# Designing a minibinder for a Hint domain protein

The target is the Hedgehog/Intein (Hint) domain-containing protein from Pseudooceanicola marinus.

Target sequence: MHPEYAKSYPARNSSGARHAAVIPSDSTDLPVRPRALYVGTGGDLALRDAAGVVAIRRNVAAGTEIAFEAVRVMATGTTASDILAIW

Starting binder sequence: GLGVRNGPNQTVYTKRGPREIRRRLSPELRDAVEHHADTGSRRALARARRLARQQGVPADHVIVAIADFADEPPSPERRERARRRRAAAAQ

Computed backbone of the complex, before any changes:
Amino acid sequence: MHPEYAKSYPARNSSGARHAAVIPSDSTDLPVRPRALYVGTGGDLALRDAAGVVAIRRNVAAGTEIAFEAVRVMATGTTASDILAIW
Amino acid sequence: GLGVRNGPNQTVYTKRGPREIRRRLSPELRDAVEHHADTGSRRALARARRLARQQGVPADHVIVAIADFADEPPSPERRERARRRRAAAAQ
């Protein structure tokens, strides 16, 4: 198969490109803007976006992937854990 | 809208909502929220949550107000309060 295959697979909207553990913080933004978050252990998830909109998502199930470009995962209000930022 | 509820498991606030939510807090509650936002004090957060419960203020409003304080560059007066609060906690 040609390099065309390789170019097609690691597209920017691919879930497998990059990821990192999230350390929730009330004051510090994520080091990179994710395209999604993965929640390993369920609970509430308090998120802030680039426009300053805050959403508190309650009872997020373990194993949920959230397609959301969060700027910050708030420490206060987040009881979910084992969170990965994916980009 | 401000503080739009999407159902029992979700609440979404607009970008204008955090500042308005912060402004509507009682002076005592707003002070406790500022205290936590500036210093990380868990006692201040517990006090803020207690006040919110007593005043019928949704718990989510505390979270949103913390975010708004954290995003705002503090005035000289707010920085001085934060310094005094840290010094008091060290005693």

Every structure and every effect on binding described here comes from a computer model, and none has been measured.

## The binder's loop and helix 4

Problem: The first parent is the starting binder, which the model cannot place reliably on the target, so its residues have no dependable contacts. What does N9->G/D60->E, in the binder's loop and helix 4, do?

Solution: The design is less likely to bind, by the model, and is set aside. Its position is also uncertain, so contacts offer no explanation.

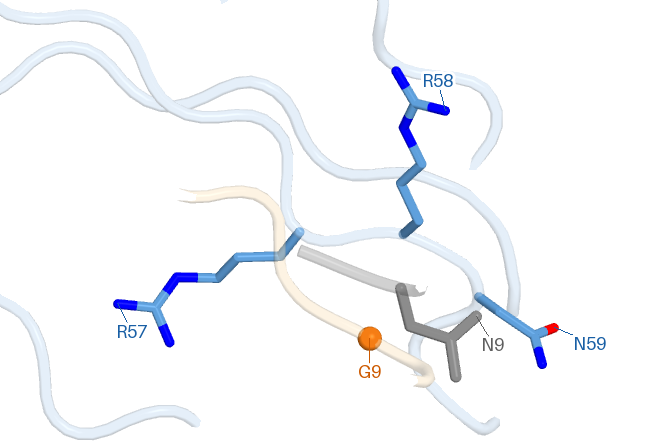
N9->G near target R57, R58 and N59, with the old side chain in gray, the new one in orange and target residues in blue. Here and below, any dashes link polar atoms that lie close in one sampled model; the discussion ignores those that don't recur across predictions.

Problem: N9->Q/I66->V/A70->R lengthens the loop's amide, trims a hydrophobic side chain in helix 4 and adds a positive charge nearby. How does it fare?

Solution: The combination is predicted to be harmful. No clear binding position emerges, and the three changes cannot be judged separately.

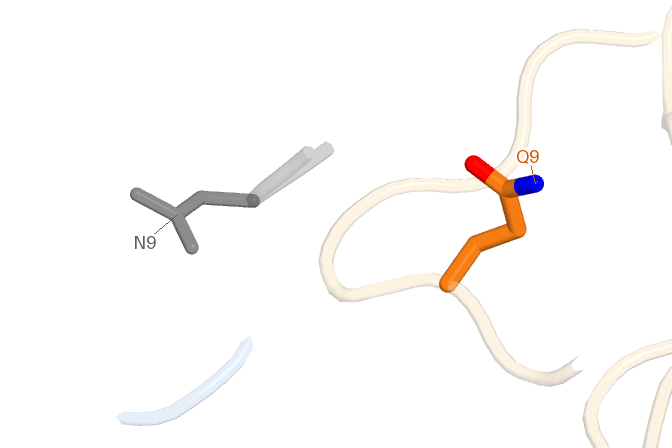
N9->Q, with the parent overlaid on the new pose and no target residue near enough to draw.

Problem: What about N9->R/D60->T, which adds a positive charge to the loop and takes a negative one from helix 4?

Solution: The model finds it harmless, about level with the parent, which stays. The binder still has no definite place on the target.

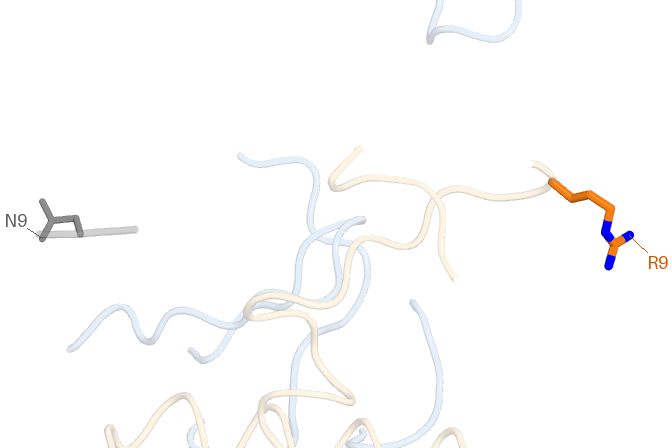
N9->R in an overlay on the new pose, with no target residue in range.

Problem: I66->S/D71->K makes one position in helix 4 small and polar and reverses the charge of another. Does that help or hurt?

Solution: Predicted binding becomes less likely, and both changes are dropped. There is no trustworthy interface from which to read a cause.

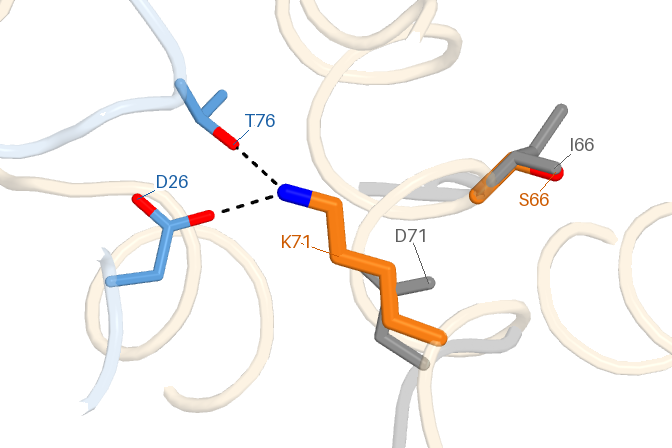
I66->S/D71->K in an overlay, with target D26 and T76.

Problem: A70->F/D71->M puts two hydrophobic side chains next to each other in helix 4. What follows?

Solution: The pair is predicted to be harmless, with no real gain, and is not kept. The model does place this design: F70 rests against target Y38 and I86, and M71 against target R18 and H19. Finding a surface to touch does not necessarily improve a prediction.

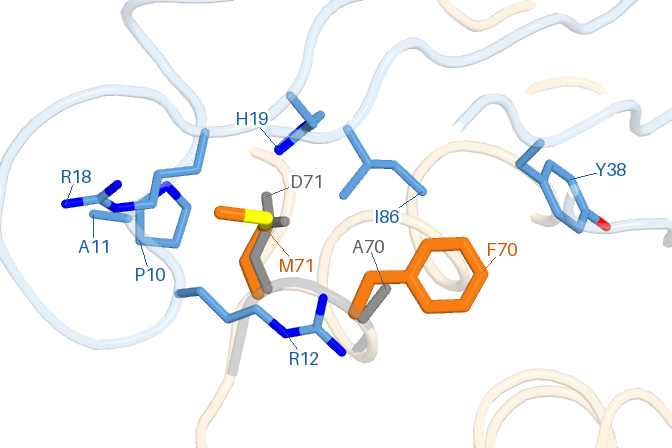
A70->F/D71->M in an overlay, with target residues including R18, H19, Y38 and I86.

## The binder's strand 2 and helices 1 and 4

Problem: T11->R/V12->I enlarges two residues in strand 2. What happens when it comes with D71->G in helix 4?

Solution: By the model, this design is less likely to bind, so the parent stands. Its placement is unresolved. Glycine tends to weaken helices, though nothing here singles it out.

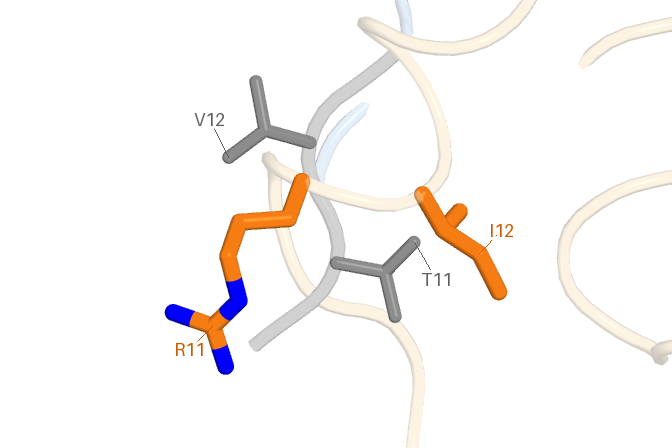
T11->R/V12->I in an overlay, with no target residue close by.

Problem: How does helix 4 respond to the extra hydrophobic bulk of I63->F/A70->L?

Solution: The prediction is that it is harmful, and the design is discarded. Neither larger side chain finds a dependable partner.

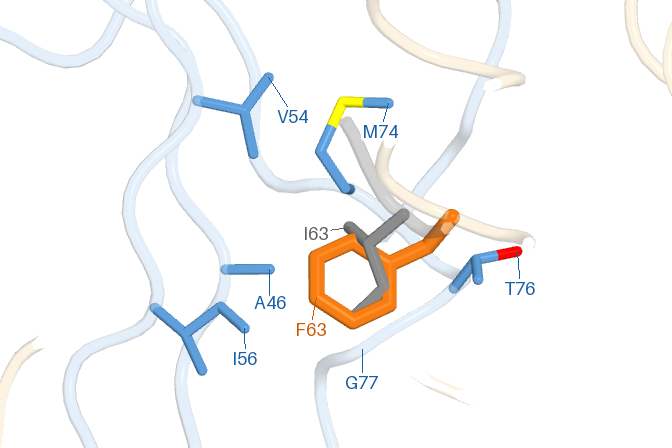
I63->F, with target residues including V54, I56, M74 and T76.

Problem: K15->A/I66->M removes a positive charge from helix 1 and puts a flexible, unbranched side chain in helix 4. Is binding more or less likely?

Solution: Less likely, by the model, and neither change is kept. The uncertain pose leaves the reason open.

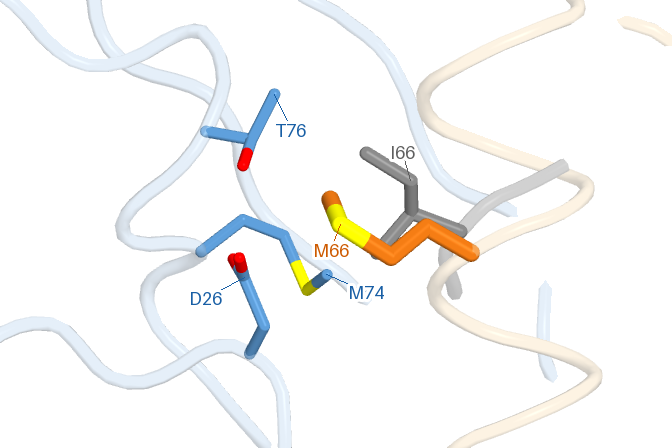
I66->M beside target D26, M74 and T76.

Problem: What comes of placing two aromatic rings in helix 4 with D60->Y/I63->F?

Solution: This is predicted to be harmful and is left behind. The model again fails to settle on a position, so no contact accounts for the loss.

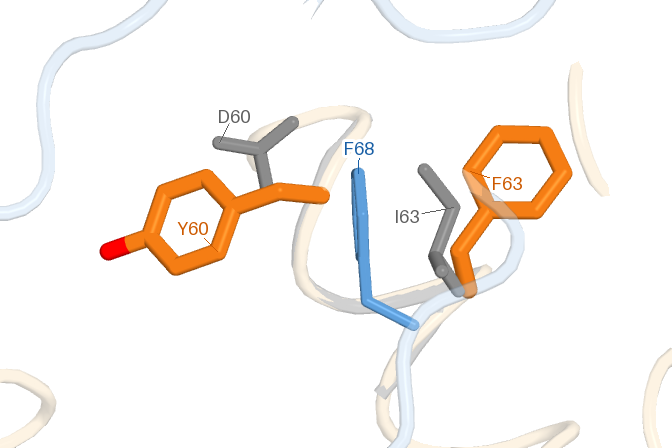
D60->Y/I63->F in an overlay, with target F68.

Problem: Q10->E/K15->R turns an amide in strand 2 into an acid and exchanges one basic residue for another in helix 1. What is the effect?

Solution: The design is far more likely to bind, by the model, and becomes the parent. It has a defined position, with E10 against target R57 and R15 just grazing target A51 and G52. A negative charge beside that arginine may be favorable, although no salt bridge appears and the two changes arrive together.

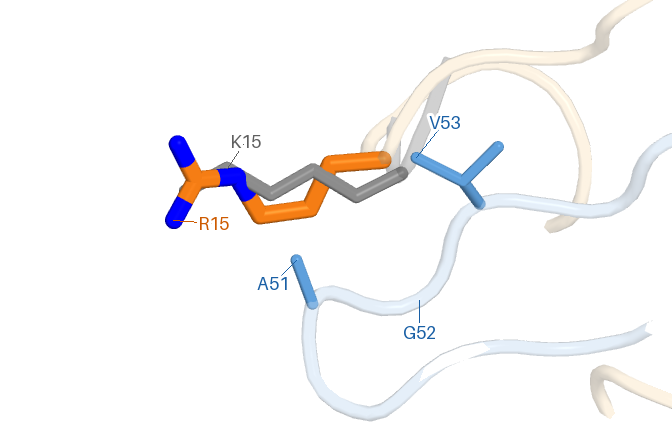
K15->R near target A51, G52 and V53.

## Around target G52, R57 and R58

Problem: Binder N9 lies against target R58, and their backbones are hydrogen bonded. Binder I63 nestles among target I56, T76 and G77. What does N9->E/I63->L do?

Solution: It is predicted to be very harmful and is rejected. The model can no longer place the binder. Leucine branches differently from isoleucine and may fit the patch poorly, or glutamate may disturb the loop.

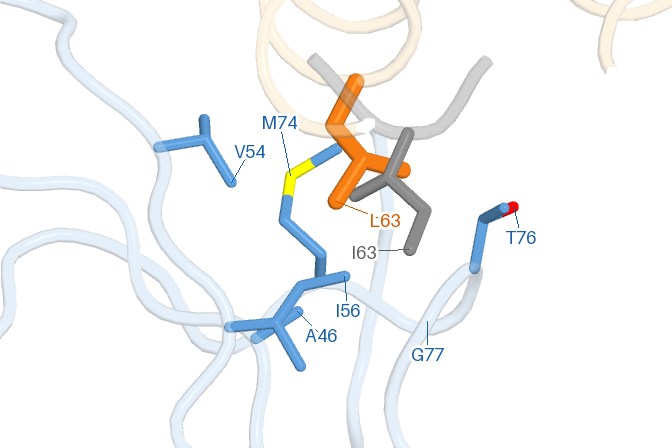
I63->L among target residues including I56, T76 and G77.

Problem: Binder R15 only brushes target A51 and G52, and R49 in helix 3 is equally marginal at target T76 and G77. How does R15->K/R49->Q compare?

Solution: The model judges it helpful, making this the new parent. K15 sits against target G52, while Q49 just reaches target T76. Lysine may fit better, or shedding a positive charge may suit an arginine-rich site. Evidently R15 is dispensable, which points toward E10 as the source of the earlier gain.

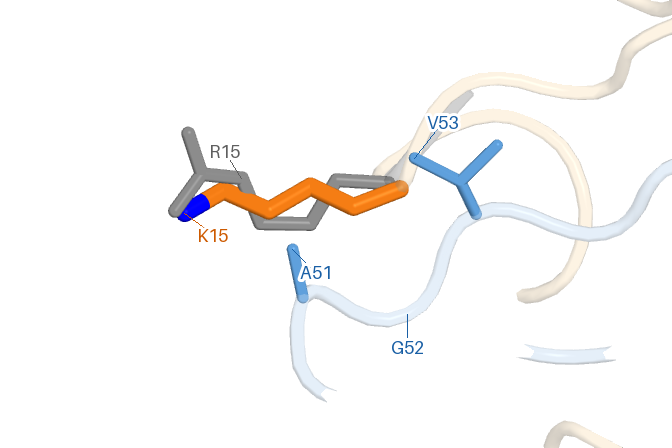
R15->K next to target A51, G52 and V53.

Problem: R5, in the binder's strand 1, is close to the like charge of target R58, and E10 leans on target R57. What if R5->I/E10->Q neutralizes both binder residues?

Solution: Binding becomes much less likely in the model, so the parent is retained. I5 has no lasting contact, and Q10 still touches target R57. Binder T11 gains a hydrogen bond to target R58, while N9 stops resting against it. Since removing a repulsion ought to help, the lost charge at position 10 is the likelier cause, though R5 could have a structural role.

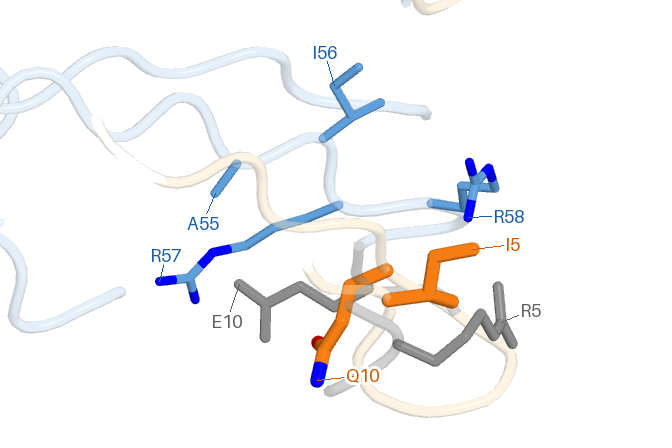
R5->I/E10->Q, with target A55, I56, R57 and R58.

## The binder's helices 2 and 4

Problem: A37, in helix 2, makes no consistent contact with the target, while A67, in helix 4, sits against target M74. How do the larger side chains of A37->H/A67->R fare?

Solution: They are predicted to be very harmful and are not kept. The defined pose disappears. Arginine at 67 may be too large and would add positive charge near target R48 and R72, but the histidine could contribute too.

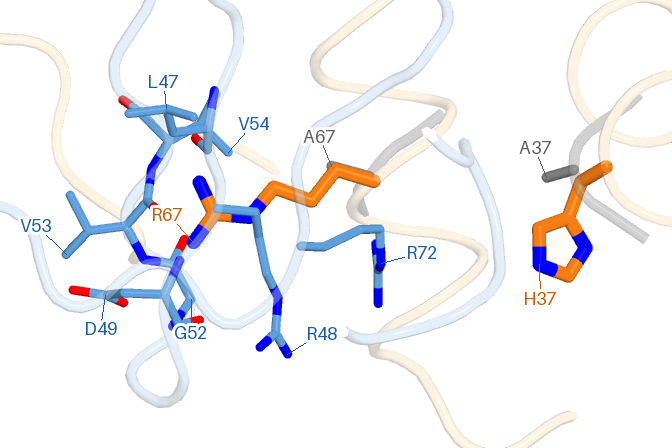
A37->H/A67->R laid onto the parent's pose, with target residues including R48, V54 and R72.

Problem: Binder H36 hydrogen bonds to target D26. Binder D60 touches target I56 and forms a salt bridge with target R58. What is the result of H36->Y/D60->E?

Solution: This design is far less likely to bind, by the model, and is dropped. Y36 keeps the hydrogen bond, but E60 lies along target V54, A55 and I56 without the salt bridge. Binder I63 picks up target V54 and M74, while N9 loses its hold on target R58 and E10 leaves target R57. The binder seems to shift, perhaps because the longer acid no longer lines up with the arginine.

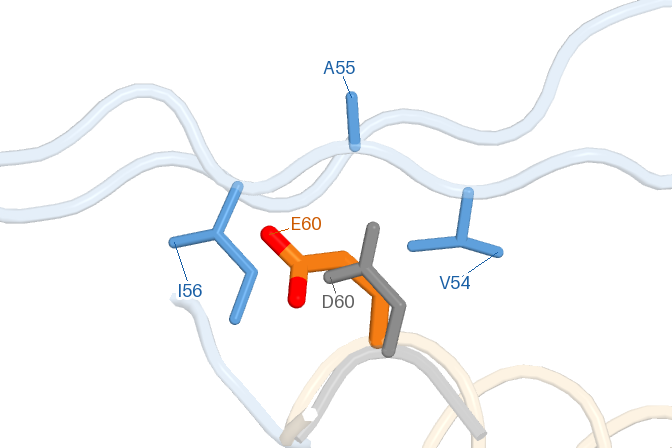
D60->E in an overlay, with target V54, A55 and I56.

## Along target V54 and I56

Problem: Binder Y13 pairs its backbone with target V54 and rests on target I56. Binder I63 also meets target I56, along with T76 and G77. What does Y13->W/I63->H do here?

Solution: The predicted effect is very harmful, and the parent stays. The binder loses its reliable placement. A bigger ring at 13 and a polar ring at 63 may both disrupt the close hydrophobic fit around target I56.

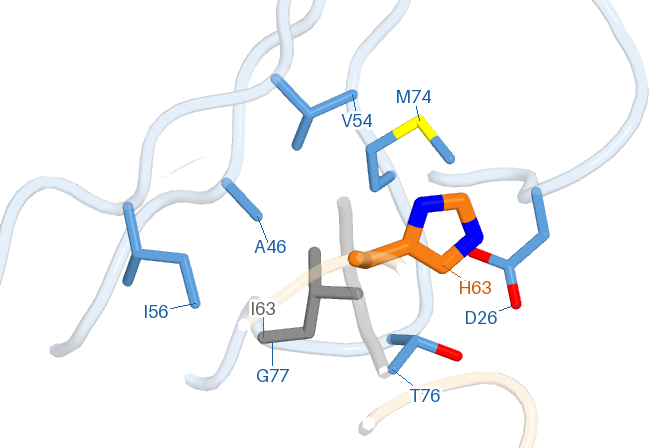
I63->H, with target residues including I56, M74, T76 and G77.

Problem: G7 in strand 1 and G17 in helix 1 have no regular target partners, and P18 in helix 1 skims target G52 and V54. What happens with G7->N/G17->Q/P18->I?

Solution: The design is more likely to bind, by the model, and takes over as parent. N7 and Q17 still lack steady contacts, but I18 settles against target V54. Binder A67 now touches target R48, while D71 stops leaning on that residue and comes near the like charge of target D29. Hydrophobic contact with the valine may help, as may a firmer fold with fewer glycines. The credit cannot be divided.

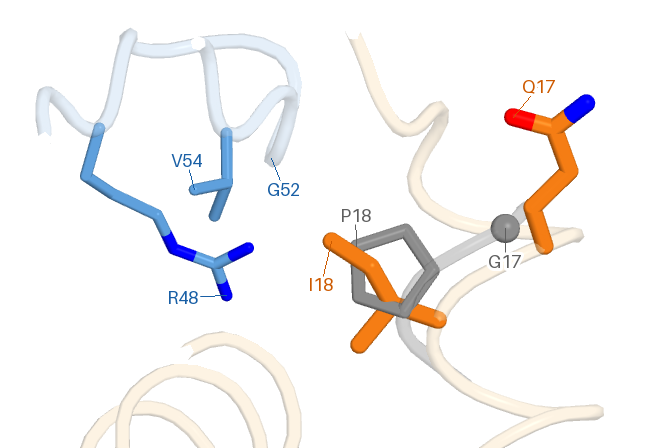
G17->Q/P18->I near target R48, G52 and V54.

Problem: Y13->H/D60->Y changes two binder residues that touch target I56. Y13 also pairs with the backbone of target V54, and D60 bridges to target R58. How does the design do?

Solution: The model rates it as very harmful, so it is discarded. H13 keeps the backbone bond but loses target I56, which Y60 hardly reaches. The salt bridge is gone, and binder D71 leans on target R48 again. Losing both hydrophobic cover and a charge pair probably explains the drop.

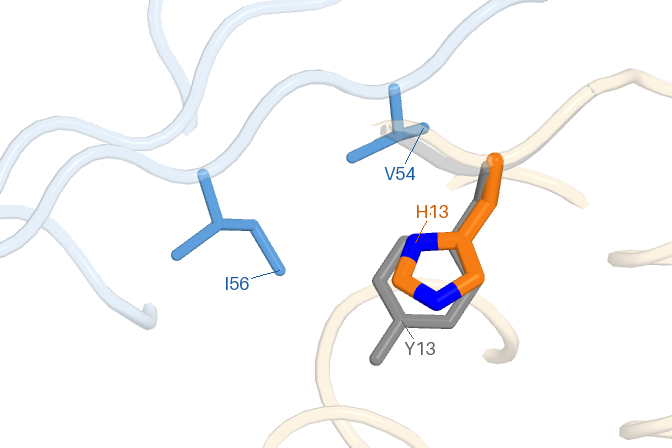
Y13->H beside target V54 and I56.

Problem: Binder T11 hydrogen bonds to target I56, backbone to backbone. Binder D71 forms salt bridges with target R48 and R72, though it is near target D29. What does T11->L/D71->W bring?

Solution: A design much less likely to bind, by the model, which is not kept. L11 preserves the backbone bond. W71 spreads over target R48, A50, A51 and G52, and binder K15 loses target G52. The ring's new contacts probably fail to repay the lost salt bridges, though leucine may also suit the strand less than threonine.

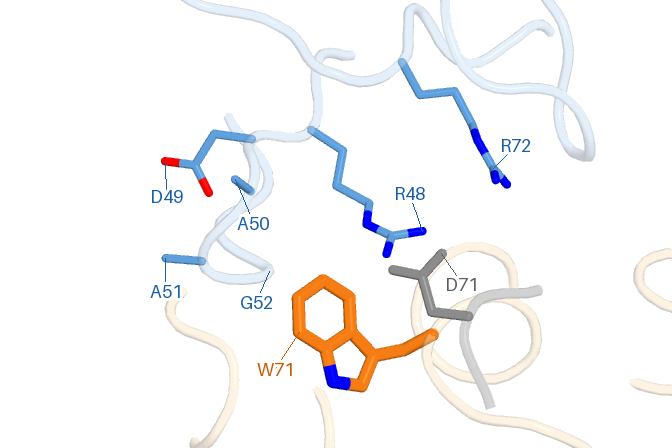
D71->W, with target residues including R48, A51, G52 and R72.

## What the target wants

The best design carries G7->N/Q10->E/G17->Q/P18->I/R49->Q relative to the start. By the model it is far more likely to bind, and its interface is predicted with confidence.

Final binder sequence: GLGVRNNPNETVYTKRQIREIRRRLSPELRDAVEHHADTGSRRALARAQRLARQQGVPADHVIVAIADFADEPPSPERRERARRRRAAAAQ

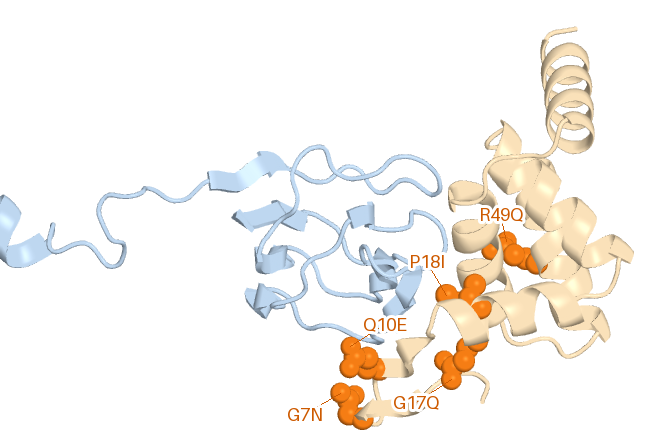
The whole final complex, with the target in pale blue, the binder in pale orange and the side chains that differ from the start as orange spheres.

The predictions favor a binder that extends the target's sheet, with the backbones of N9, T11 and Y13 bonded to target R58, I56 and V54. Keeping backbone bonds does not appear sufficient, so the side chains need to fit too.

They also favor acids facing the target's arginines: E10 at target R57, the short D60 at target R58, and D71 at target R48 and R72. Around these, the preferred design has closely fitted hydrophobic residues. Binder Y13 and I63 cover target I56, I18 and V64 meet target V54, and I66 and the small A67 meet target M74. At the edges, binder H36 hydrogen bonds to target D26, and K15, L45 and A70 touch target G52, T76 and S27, respectively.

The predictions argue against removing those acids, lengthening D60, reshaping Y13 or I63, or putting a bulky positive residue at 67. Every design changes several positions at once, so each of these preferences is an inference from combinations.